# Mutating a nanobody against Cas2

The target is CRISPR-associated endoribonuclease Cas2 from the TACK group.

Target sequence: MYTLVIYDIPDDGVRVKVSDLCKRFGLARIQKSAFLGDLSSSVRKELVAALRRVLGERDGNIQVFVICRADLSLRTVIGKPFHEYISEAGDLFV

Starting nanobody and first baseline, numbered sequentially: QVQLQESGGGLVQAGGSLRLSCAASGSISDIINTGWYRQAPGKQRELLASIFAFGSTNYADSVKDRFTISRDNAKNTVYLQINSLKPEDTAVYYCNSGKFLGGGDFDDYWGQGTQVTVSS

Predicted structure:
């Protein structure tokens, strides 16, 4: 099953930690605040537990969706695909 | 602080196997996960496998039927069994552990790497 993580977090430091955690769990960034990857239910439970600790009681919202492979295959991408690039200044999108 | 030491790399013929070890020492409580990565010359480092705090595992599609990650908690060691090796598997193999430092803060720790070379 695919796991989609989306978030809206005002604090830059917390937002960077959420993105780093998603990458650590093997998810790929698909938007500035959206990550997607194929995770088992057990790994997804570990991810949710870790995300809960990173956010804590700080402002923000994290949503975790489970998407079956068949439904994901119906996805339409409009516009240029998002890619995580190191900018000329060395920054990554977070 | 966590210190990680990889071992078990070397030269092996195509079709062979190796078991890589990642021994952890220092302040090893509250680990998020331990993952194995590799980096070939001129390529970006890629995540191969992870074992998480509750024992769950995850694998990259490119290696999932050849590689097995496991953990021995008594020795504080994470292993990567790499079977059916191909010349394309030649790389430096690294382990990495993530650790919560308190609250929601965490950091990651890298080993120095172990070279795996697969001859045809």
């Amino acid at each position: 099953m695919y796991t989609l993580v989306i978030y809206d977090i005002p604090d830059d430091g917390v937002r960077v930690k959420v993105s780093d955690l998603c990458k650590r769990f093997g998810l790929a960034r698909i938007q500035k605040s959206a990550f997607l990857g194929d995770l088992s239910s057990s790994v997804r439970k570990e991810l949710v537990a870790a995300l809960r600790r990173v956010l804590g009681e700080r402002d923000g919202n994290i949503q975790v969706f489970v998407i079956c492979r068949a439904d994901l295959s119906l996805r339409t991408v409009i516009g240029k695909p998002f890619h995580e690039y190191i900018s000329e200044a060395g920054d990554l999108f977070v | 602080q966590v210190q990680l030491q990889e071992s078990g790399g070397g030269l092996v013929q195509a079709g062979g196997s190796l078991r890589l070890s990642c021994a952890a020492s220092g302040s090893i409580s509250d680990i998020i996960n331990t993952g194995w990565y590799r980096q070939a010359p001129g390529k970006q480092r890629e995540l191969l496998a992870s074992i998480f705090a509750f024992g769950s595992t995850n694998y990259a599609d490119s290696v999932k039927d050849r590689f097995t990650i496991s953990r021995d908690n008594a020795k504080n060691t994470v292993y990567l069994q790499i079977n059916s090796l191909k010349p394309e598997d030649t790389a430096v193999y690294y382990c990495n552990s993530g650790k919560f430092l308190g609250g929601g803060d965490f950091d990651d720790y890298w080993g120095q790497g172990t070279q795996v070379t697969v001859s045809s």

All structures and binding effects here are computed, and would need experiments to confirm them.

## p.Phe52Tyr and p.Ser56Tyr

Problem: What happens when tyrosines replace Phe52 and Ser56 in the binder's CDR2 loop?

Solution: The modelled interaction gets much weaker. In the baseline, Phe52 rests against target Phe25, Val43 and Glu46, while Ser56 hydrogen-bonds to target Ser42 and Glu46. The mutant has no reliable pose. Crowding is plausible, but neither mutation can be blamed alone.

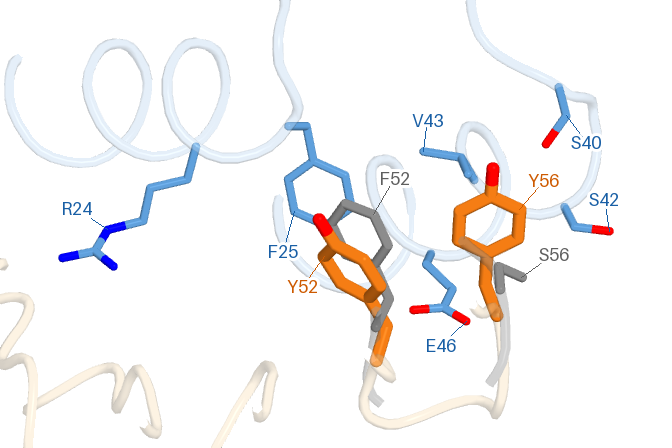
The p.Phe52Tyr and p.Ser56Tyr sites near target Phe25, Ser42 and Glu46, with old side chains gray, new ones orange and target residues blue. The close-ups each come from a single predicted structure, whose polar contacts are dashed; only those that persist from model to model count as bonds in the text.

## p.Phe54Leu

Problem: Does it matter if CDR2's Phe54 trades its ring for leucine?

Solution: Predicted binding is essentially unchanged, and the baseline stays. Both residues lie against target Glu46 and hydrogen-bond to it through their backbone, which requires no ring.

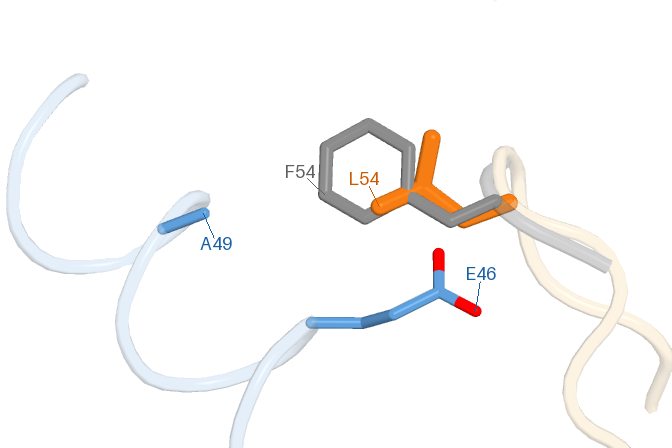
The p.Phe54Leu site beside target Glu46 and Ala49.

## p.Asn33Met and p.Gly104Pro

Problem: How does the binder fare with methionine at 33 in CDR1 and proline at 104 in CDR3?

Solution: The pair is predicted to weaken binding greatly. Met33 touches target Arg24 and Phe25 but gives up asparagine's hydrogen bond to Arg24, while Pro104 adds packing against target Val54 and Arg58. Losses elsewhere may outweigh these gains: binder Ile32 leaves target Leu21 and Phe25, and binder Phe106 loses its backbone hydrogen bond to target Lys17.

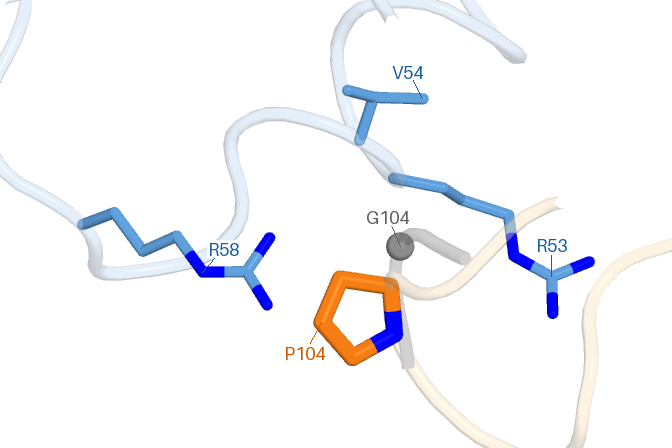
The p.Gly104Pro site with target Arg53, Val54 and Arg58.

## p.Phe100Tyr

Problem: What does adding a hydroxyl to CDR3's Phe100 do?

Solution: The modelled interaction becomes far weaker. Phenylalanine sits against target Ala50, Arg53 and Val54, whereas tyrosine only grazes Ala50. Binder Asp105 also loses its salt bridge to target Lys17. This largely nonpolar surface probably accommodates a hydroxyl poorly.

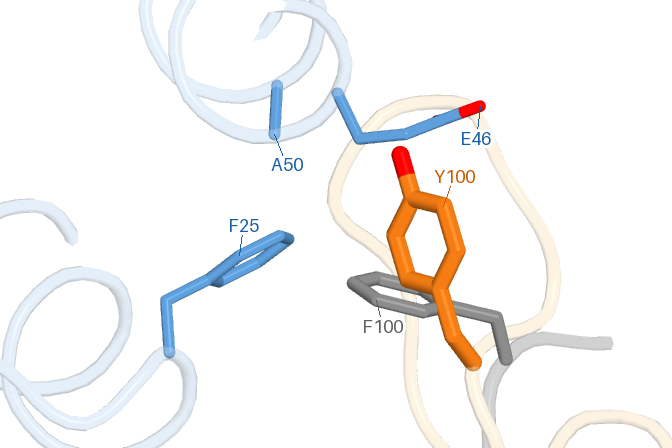
The p.Phe100Tyr site near target Phe25, Glu46 and Ala50, with the old binder laid onto the new pose.

## p.Phe52Val and p.Ala53Ser

Problem: What follows when CDR2 takes a smaller valine at 52 and a polar serine at 53?

Solution: Predicted binding weakens sharply, and the mutant cannot be placed with confidence. Valine may be too short to cover target Phe25, Val43 and Glu46 as the ring does. However, binder Ala53, whose backbone bonds to that glutamate, changes too.

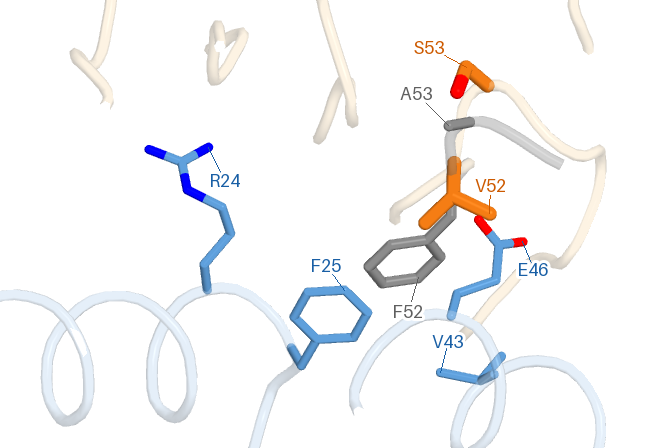
The p.Phe52Val and p.Ala53Ser mutant laid onto the earlier pose, near target Phe25, Val43 and Glu46.

## p.Asn58Lys

Problem: What is the effect of a long, positive lysine in place of CDR2's Asn58?

Solution: The modelled interaction gets stronger, and this mutant becomes the baseline. Asparagine hardly reaches the target, but lysine lies along target Leu39 and hydrogen-bonds to the backbone of Asp38 in the same loop. Its length seems useful here. Binder Ser56 also gains a hydrogen bond to the backbone of target Ser42.

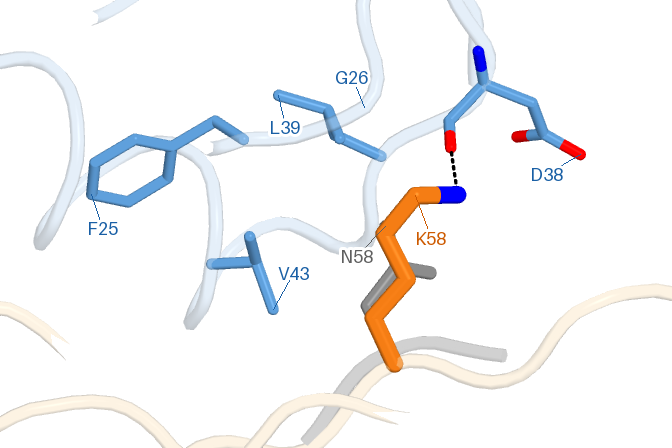
The p.Asn58Lys site beside target Phe25, Asp38 and Leu39.

## p.Gly98Leu and p.Gly104Pro

Problem: What happens when two CDR3 glycines become leucine at 98 and proline at 104?

Solution: The pair is predicted to strengthen binding, and both mutations are carried forward. Where the glycines make little contact, Leu98 meets target Arg24 and Pro104 meets target Val54 and Arg58. Added packing, and perhaps a stiffer loop, apparently compensates for binder Asn33 losing its hold on target Arg24 and binder Asp105 its salt bridge to target Lys17.

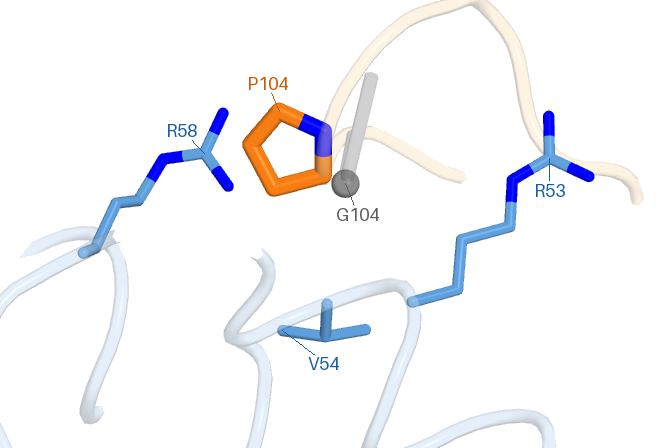
The p.Gly104Pro site facing target Arg53, Val54 and Arg58.

## p.Ile32Leu and p.Gly55Thr

Problem: How do leucine at CDR1 position 32 and threonine at CDR2 position 55 affect the binder?

Solution: They are predicted to weaken binding substantially. Residue 32 keeps target Phe25 but exchanges target Leu21 for Ala50. Thr55 loses glycine's backbone hydrogen bond to target Glu46, possibly because the loop needs glycine's flexibility. New polar contacts from CDR3 to target Arg53 and Lys17 do not compensate.

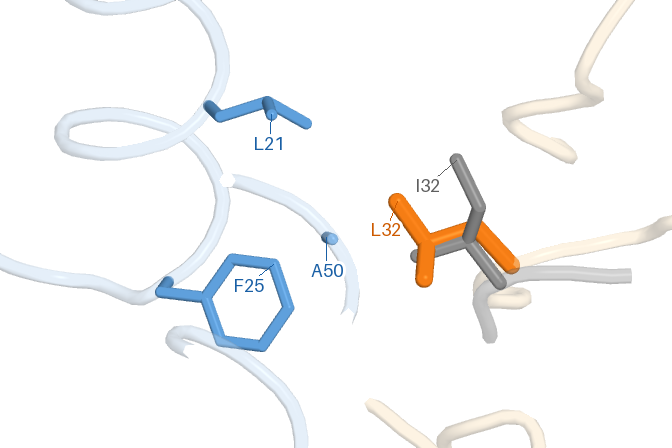
The p.Ile32Leu site among target Leu21, Phe25 and Ala50.

## p.Phe106Tyr

Problem: What does a hydroxyl on CDR3's Phe106 do?

Solution: The modelled interaction gets weaker. The ring still contacts target Lys17, Leu21 and Val54 but leaves Asp20, and the residue gains hydrogen bonds to Lys17 and Leu21. The contacts do not readily explain the decline, though stripping water from a hydroxyl can cost more than its new bonds repay.

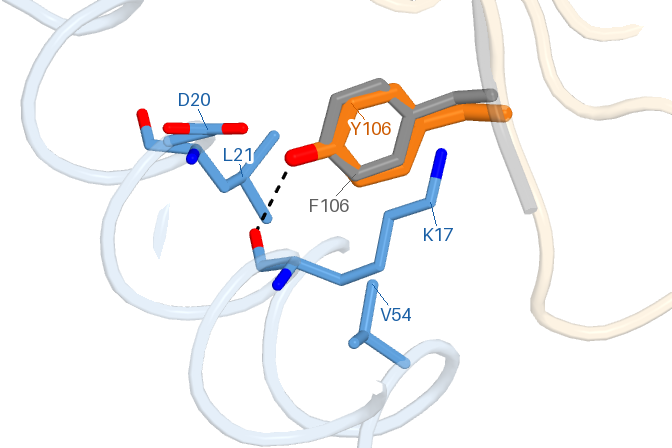
The p.Phe106Tyr site with target Lys17, Asp20, Leu21 and Val54.

## p.Phe100Trp

Problem: How does the larger ring system of tryptophan fare at binder position 100?

Solution: It is predicted to weaken binding. Tryptophan keeps the contacts with target Ala50, Arg53 and Val54, but its bulk may shift the binder. Although binder Asn33 and Lys58 gain contacts, binder Asp30 loses its salt bridge to target Arg53, and packing on target Leu21 and Ala49 diminishes.

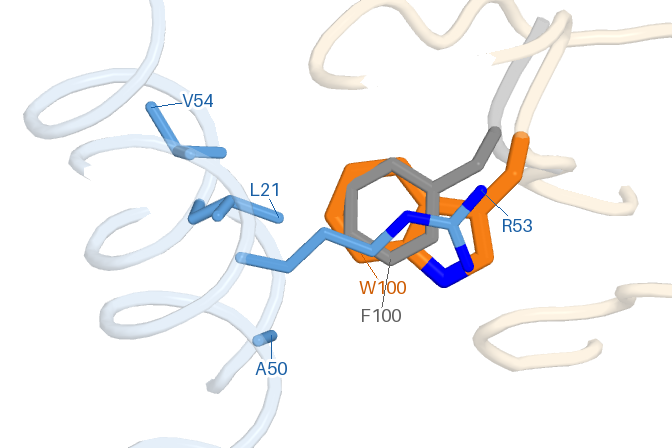
The p.Phe100Trp site near target Leu21, Ala50, Arg53 and Val54.

## p.Phe54Leu and p.Pro104Asp

Problem: What results from pairing leucine at binder position 54 with a negative aspartate at 104?

Solution: Binding is predicted to weaken. Asp104 trades proline's packing on target Val54 and Arg58 for salt bridges to target Lys17 and Arg58. Leu54 lacks the ring's contact with target Ala49, and binder Gly55 and Ser56 loosen on target Glu46. Charge pairs compete with water, which may be why they fail to compensate.

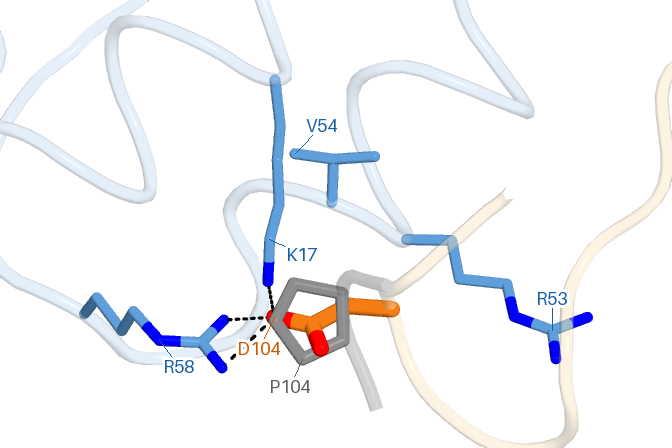
The p.Pro104Asp site beside target Lys17, Val54 and Arg58.

## p.Ile32Thr and p.Phe100Pro

Problem: What if the binder takes threonine at 32 and proline at 100?

Solution: The modelled interaction gets far weaker, with no trustworthy pose. In the baseline, Ile32 covers target Leu21 and Phe25, and Phe100 covers target Ala50, Arg53 and Val54. Shrinking both probably removes much of the nonpolar core of the interface.

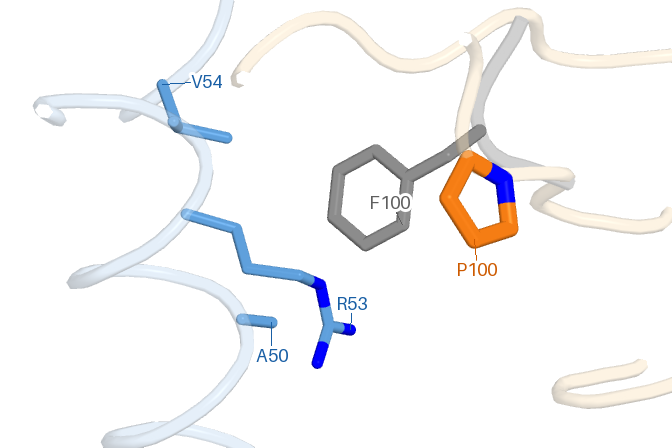
The p.Phe100Pro site with target Ala50, Arg53 and Val54.

## p.Asn33Met and p.Gly103Leu

Problem: What do methionine at CDR1 position 33 and leucine at CDR3 position 103 do together?

Solution: They are predicted to strengthen binding, and both join the baseline. Asn33 by now only brushes target Arg24, whereas Met33 packs against target Arg24 and Phe25. Leu103 turns glycine's marginal contacts into packing on target Arg53 and a backbone hydrogen bond to target Arg58. Unlike in its earlier pairing, methionine displaces no hydrogen bond, which may help explain the different result.

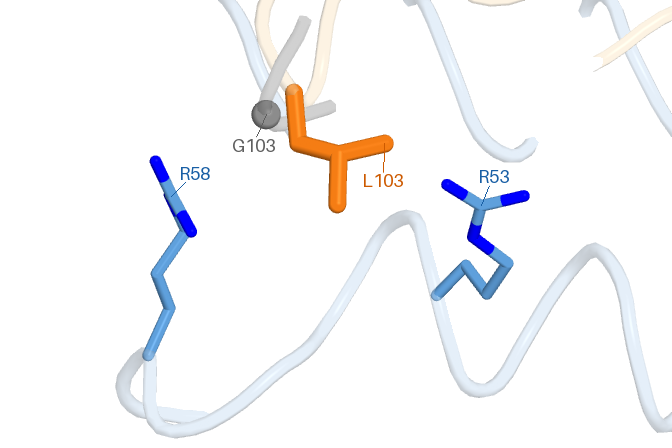
The p.Gly103Leu site beside target Arg53 and Arg58.

## p.Leu98Asn and p.Pro104Met

Problem: How does CDR3 respond to a polar asparagine at 98 and a flexible methionine at 104?

Solution: The modelled interaction becomes much weaker. Asn98 still touches target Arg24, and Met104 adds target Val14 and Lys17 to proline's contacts. However, binder Asn96 loses its hydrogen bond to target Arg24, and binder Leu103 swaps its previous contacts for a backbone bond to target Arg53. The loop appears to rearrange unfavorably.

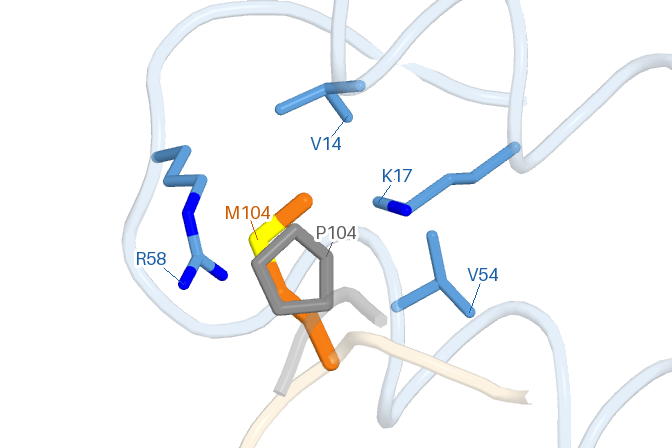
The p.Pro104Met site among target Val14, Lys17, Val54 and Arg58.

## p.Leu98Trp

Problem: What happens when binder Leu98 grows into tryptophan?

Solution: The mutation is predicted to weaken binding. Tryptophan reaches target Leu21 and Phe25 as well as Arg24, but binder Met33 loses target Phe25 and binder Lys58 loses target Leu39. The large ring seems to gain surface at other residues' expense.

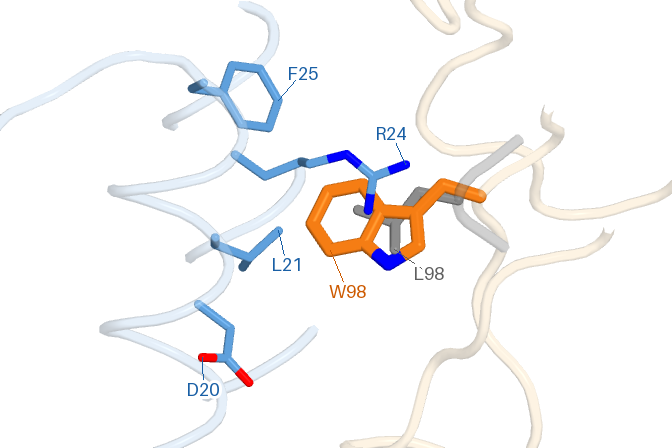
The p.Leu98Trp site near target Leu21, Arg24 and Phe25.

## p.Phe52Trp and p.Pro104Gly

Problem: What comes of enlarging binder residue 52 to tryptophan while returning 104 to glycine?

Solution: Predicted binding is far weaker, and no dependable pose emerges. Tryptophan may overfill the site at target Phe25, Val43 and Glu46, while glycine would forfeit proline's rigidity and its packing on target Val54 and Arg58.

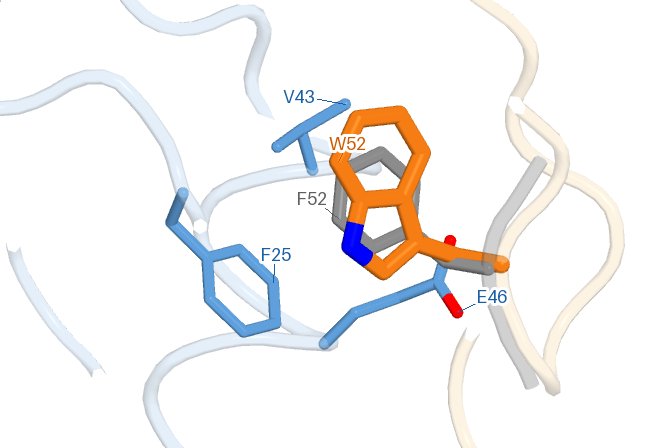
The p.Phe52Trp site with target Phe25, Val43 and Glu46.

## p.Ala53Thr and p.Phe54Ile

Problem: What do the beta-branched residues threonine and isoleucine do at CDR2 positions 53 and 54?

Solution: They are predicted to weaken binding greatly. Both keep their backbone hydrogen bonds to target Glu46, and only residue 54's packing on target Ala49 disappears. That hardly explains so large a drop, though branching near the backbone might strain the loop.

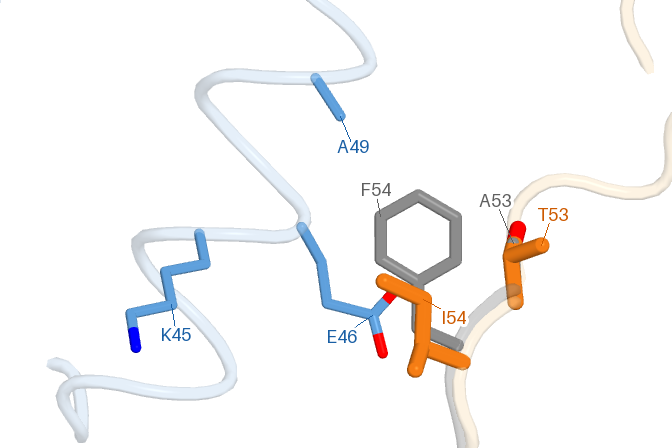
The p.Ala53Thr and p.Phe54Ile sites beside target Lys45, Glu46 and Ala49.

## p.Phe52Trp and p.Pro104Ile

Problem: How does the binder fare with tryptophan at 52 and isoleucine at 104?

Solution: Predicted binding is much weaker, and the pose is unreliable. Keeping a nonpolar side chain at 104 does not rescue a binder carrying Trp52. Every mutant that replaces binder Phe52 behaves this way, suggesting a close fit against target Phe25, Val43 and Glu46, although each carries a second mutation.

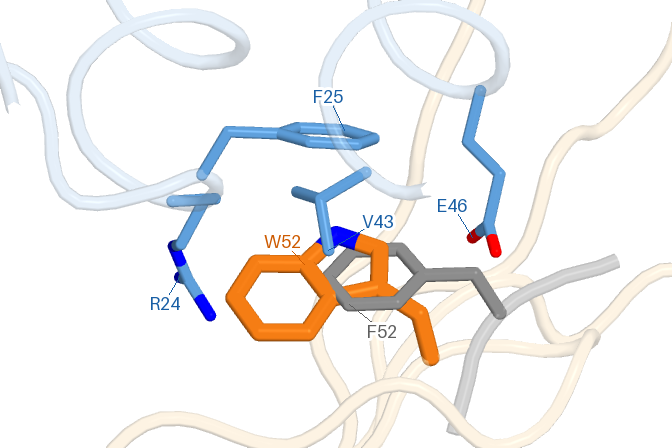
The p.Phe52Trp site near target Arg24, Phe25, Val43 and Glu46.

## p.Pro104Asp and p.Phe106Trp

Problem: What follows from aspartate at 104 and tryptophan at 106 in CDR3?

Solution: The modelled interaction gets far weaker. Asp104 keeps proline's packing and adds a salt bridge to target Arg58, but Trp106 loses target Lys17 and Val54, retaining only Asp20 and Leu21. Binder Leu103 also stops packing on target Arg53. Tryptophan may fit this site poorly, though its effect is not isolated.

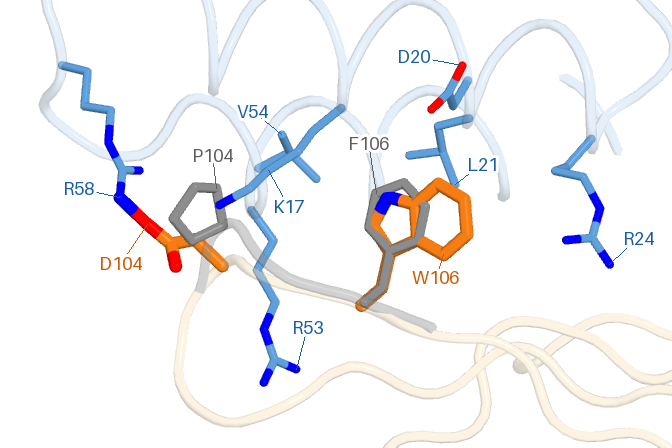
The p.Pro104Asp and p.Phe106Trp sites with target Lys17, Asp20, Leu21, Val54 and Arg58.

## What this target wants from a binder

The best design carries p.Asn33Met, p.Asn58Lys, p.Gly98Leu, p.Gly103Leu and p.Gly104Pro. Its interface is confidently modelled, and its predicted binding is much stronger than the starting nanobody's.

Final sequence: QVQLQESGGGLVQAGGSLRLSCAASGSISDIIMTGWYRQAPGKQRELLASIFAFGSTKYADSVKDRFTISRDNAKNTVYLQINSLKPEDTAVYYCNSLKFLGLPDFDDYWGQGTQVTVSS

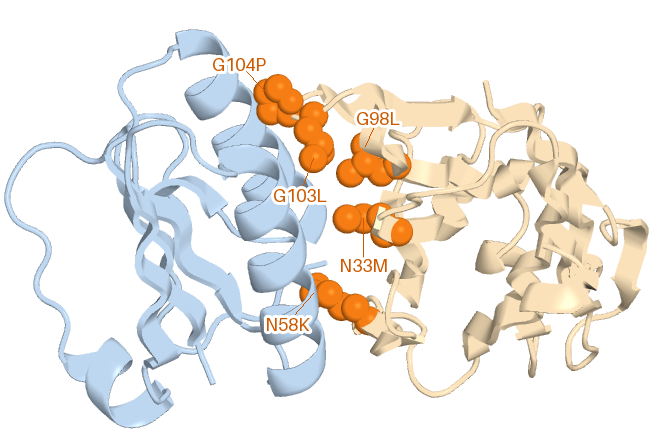
The final complex, with the target pale blue, the binder pale orange and side chains that differ from the start as orange spheres.

The predictions favor phenylalanine at binder positions 52, 100 and 106, covering the target's helical surface around Leu21, Phe25, Val43, Ala50 and Val54. They favor keeping binder Gly55 and Ser56 small, in a loop whose backbone grips target Glu46, although positions 52, 55 and 56 change only in double mutants. Binder Asp30 pairs with target Arg53, and binder Asn96 and Asp108 hold target Arg24, though none of these is varied.

Predicted gains come where the binder makes little contact: lysine at 58 and, introduced in pairs, nonpolar Met33, Leu98, Leu103 and Pro104. The predictions argue against tyrosine or tryptophan at the three central phenylalanines, tryptophan at 98, and new contacts that come at the cost of established nonpolar packing.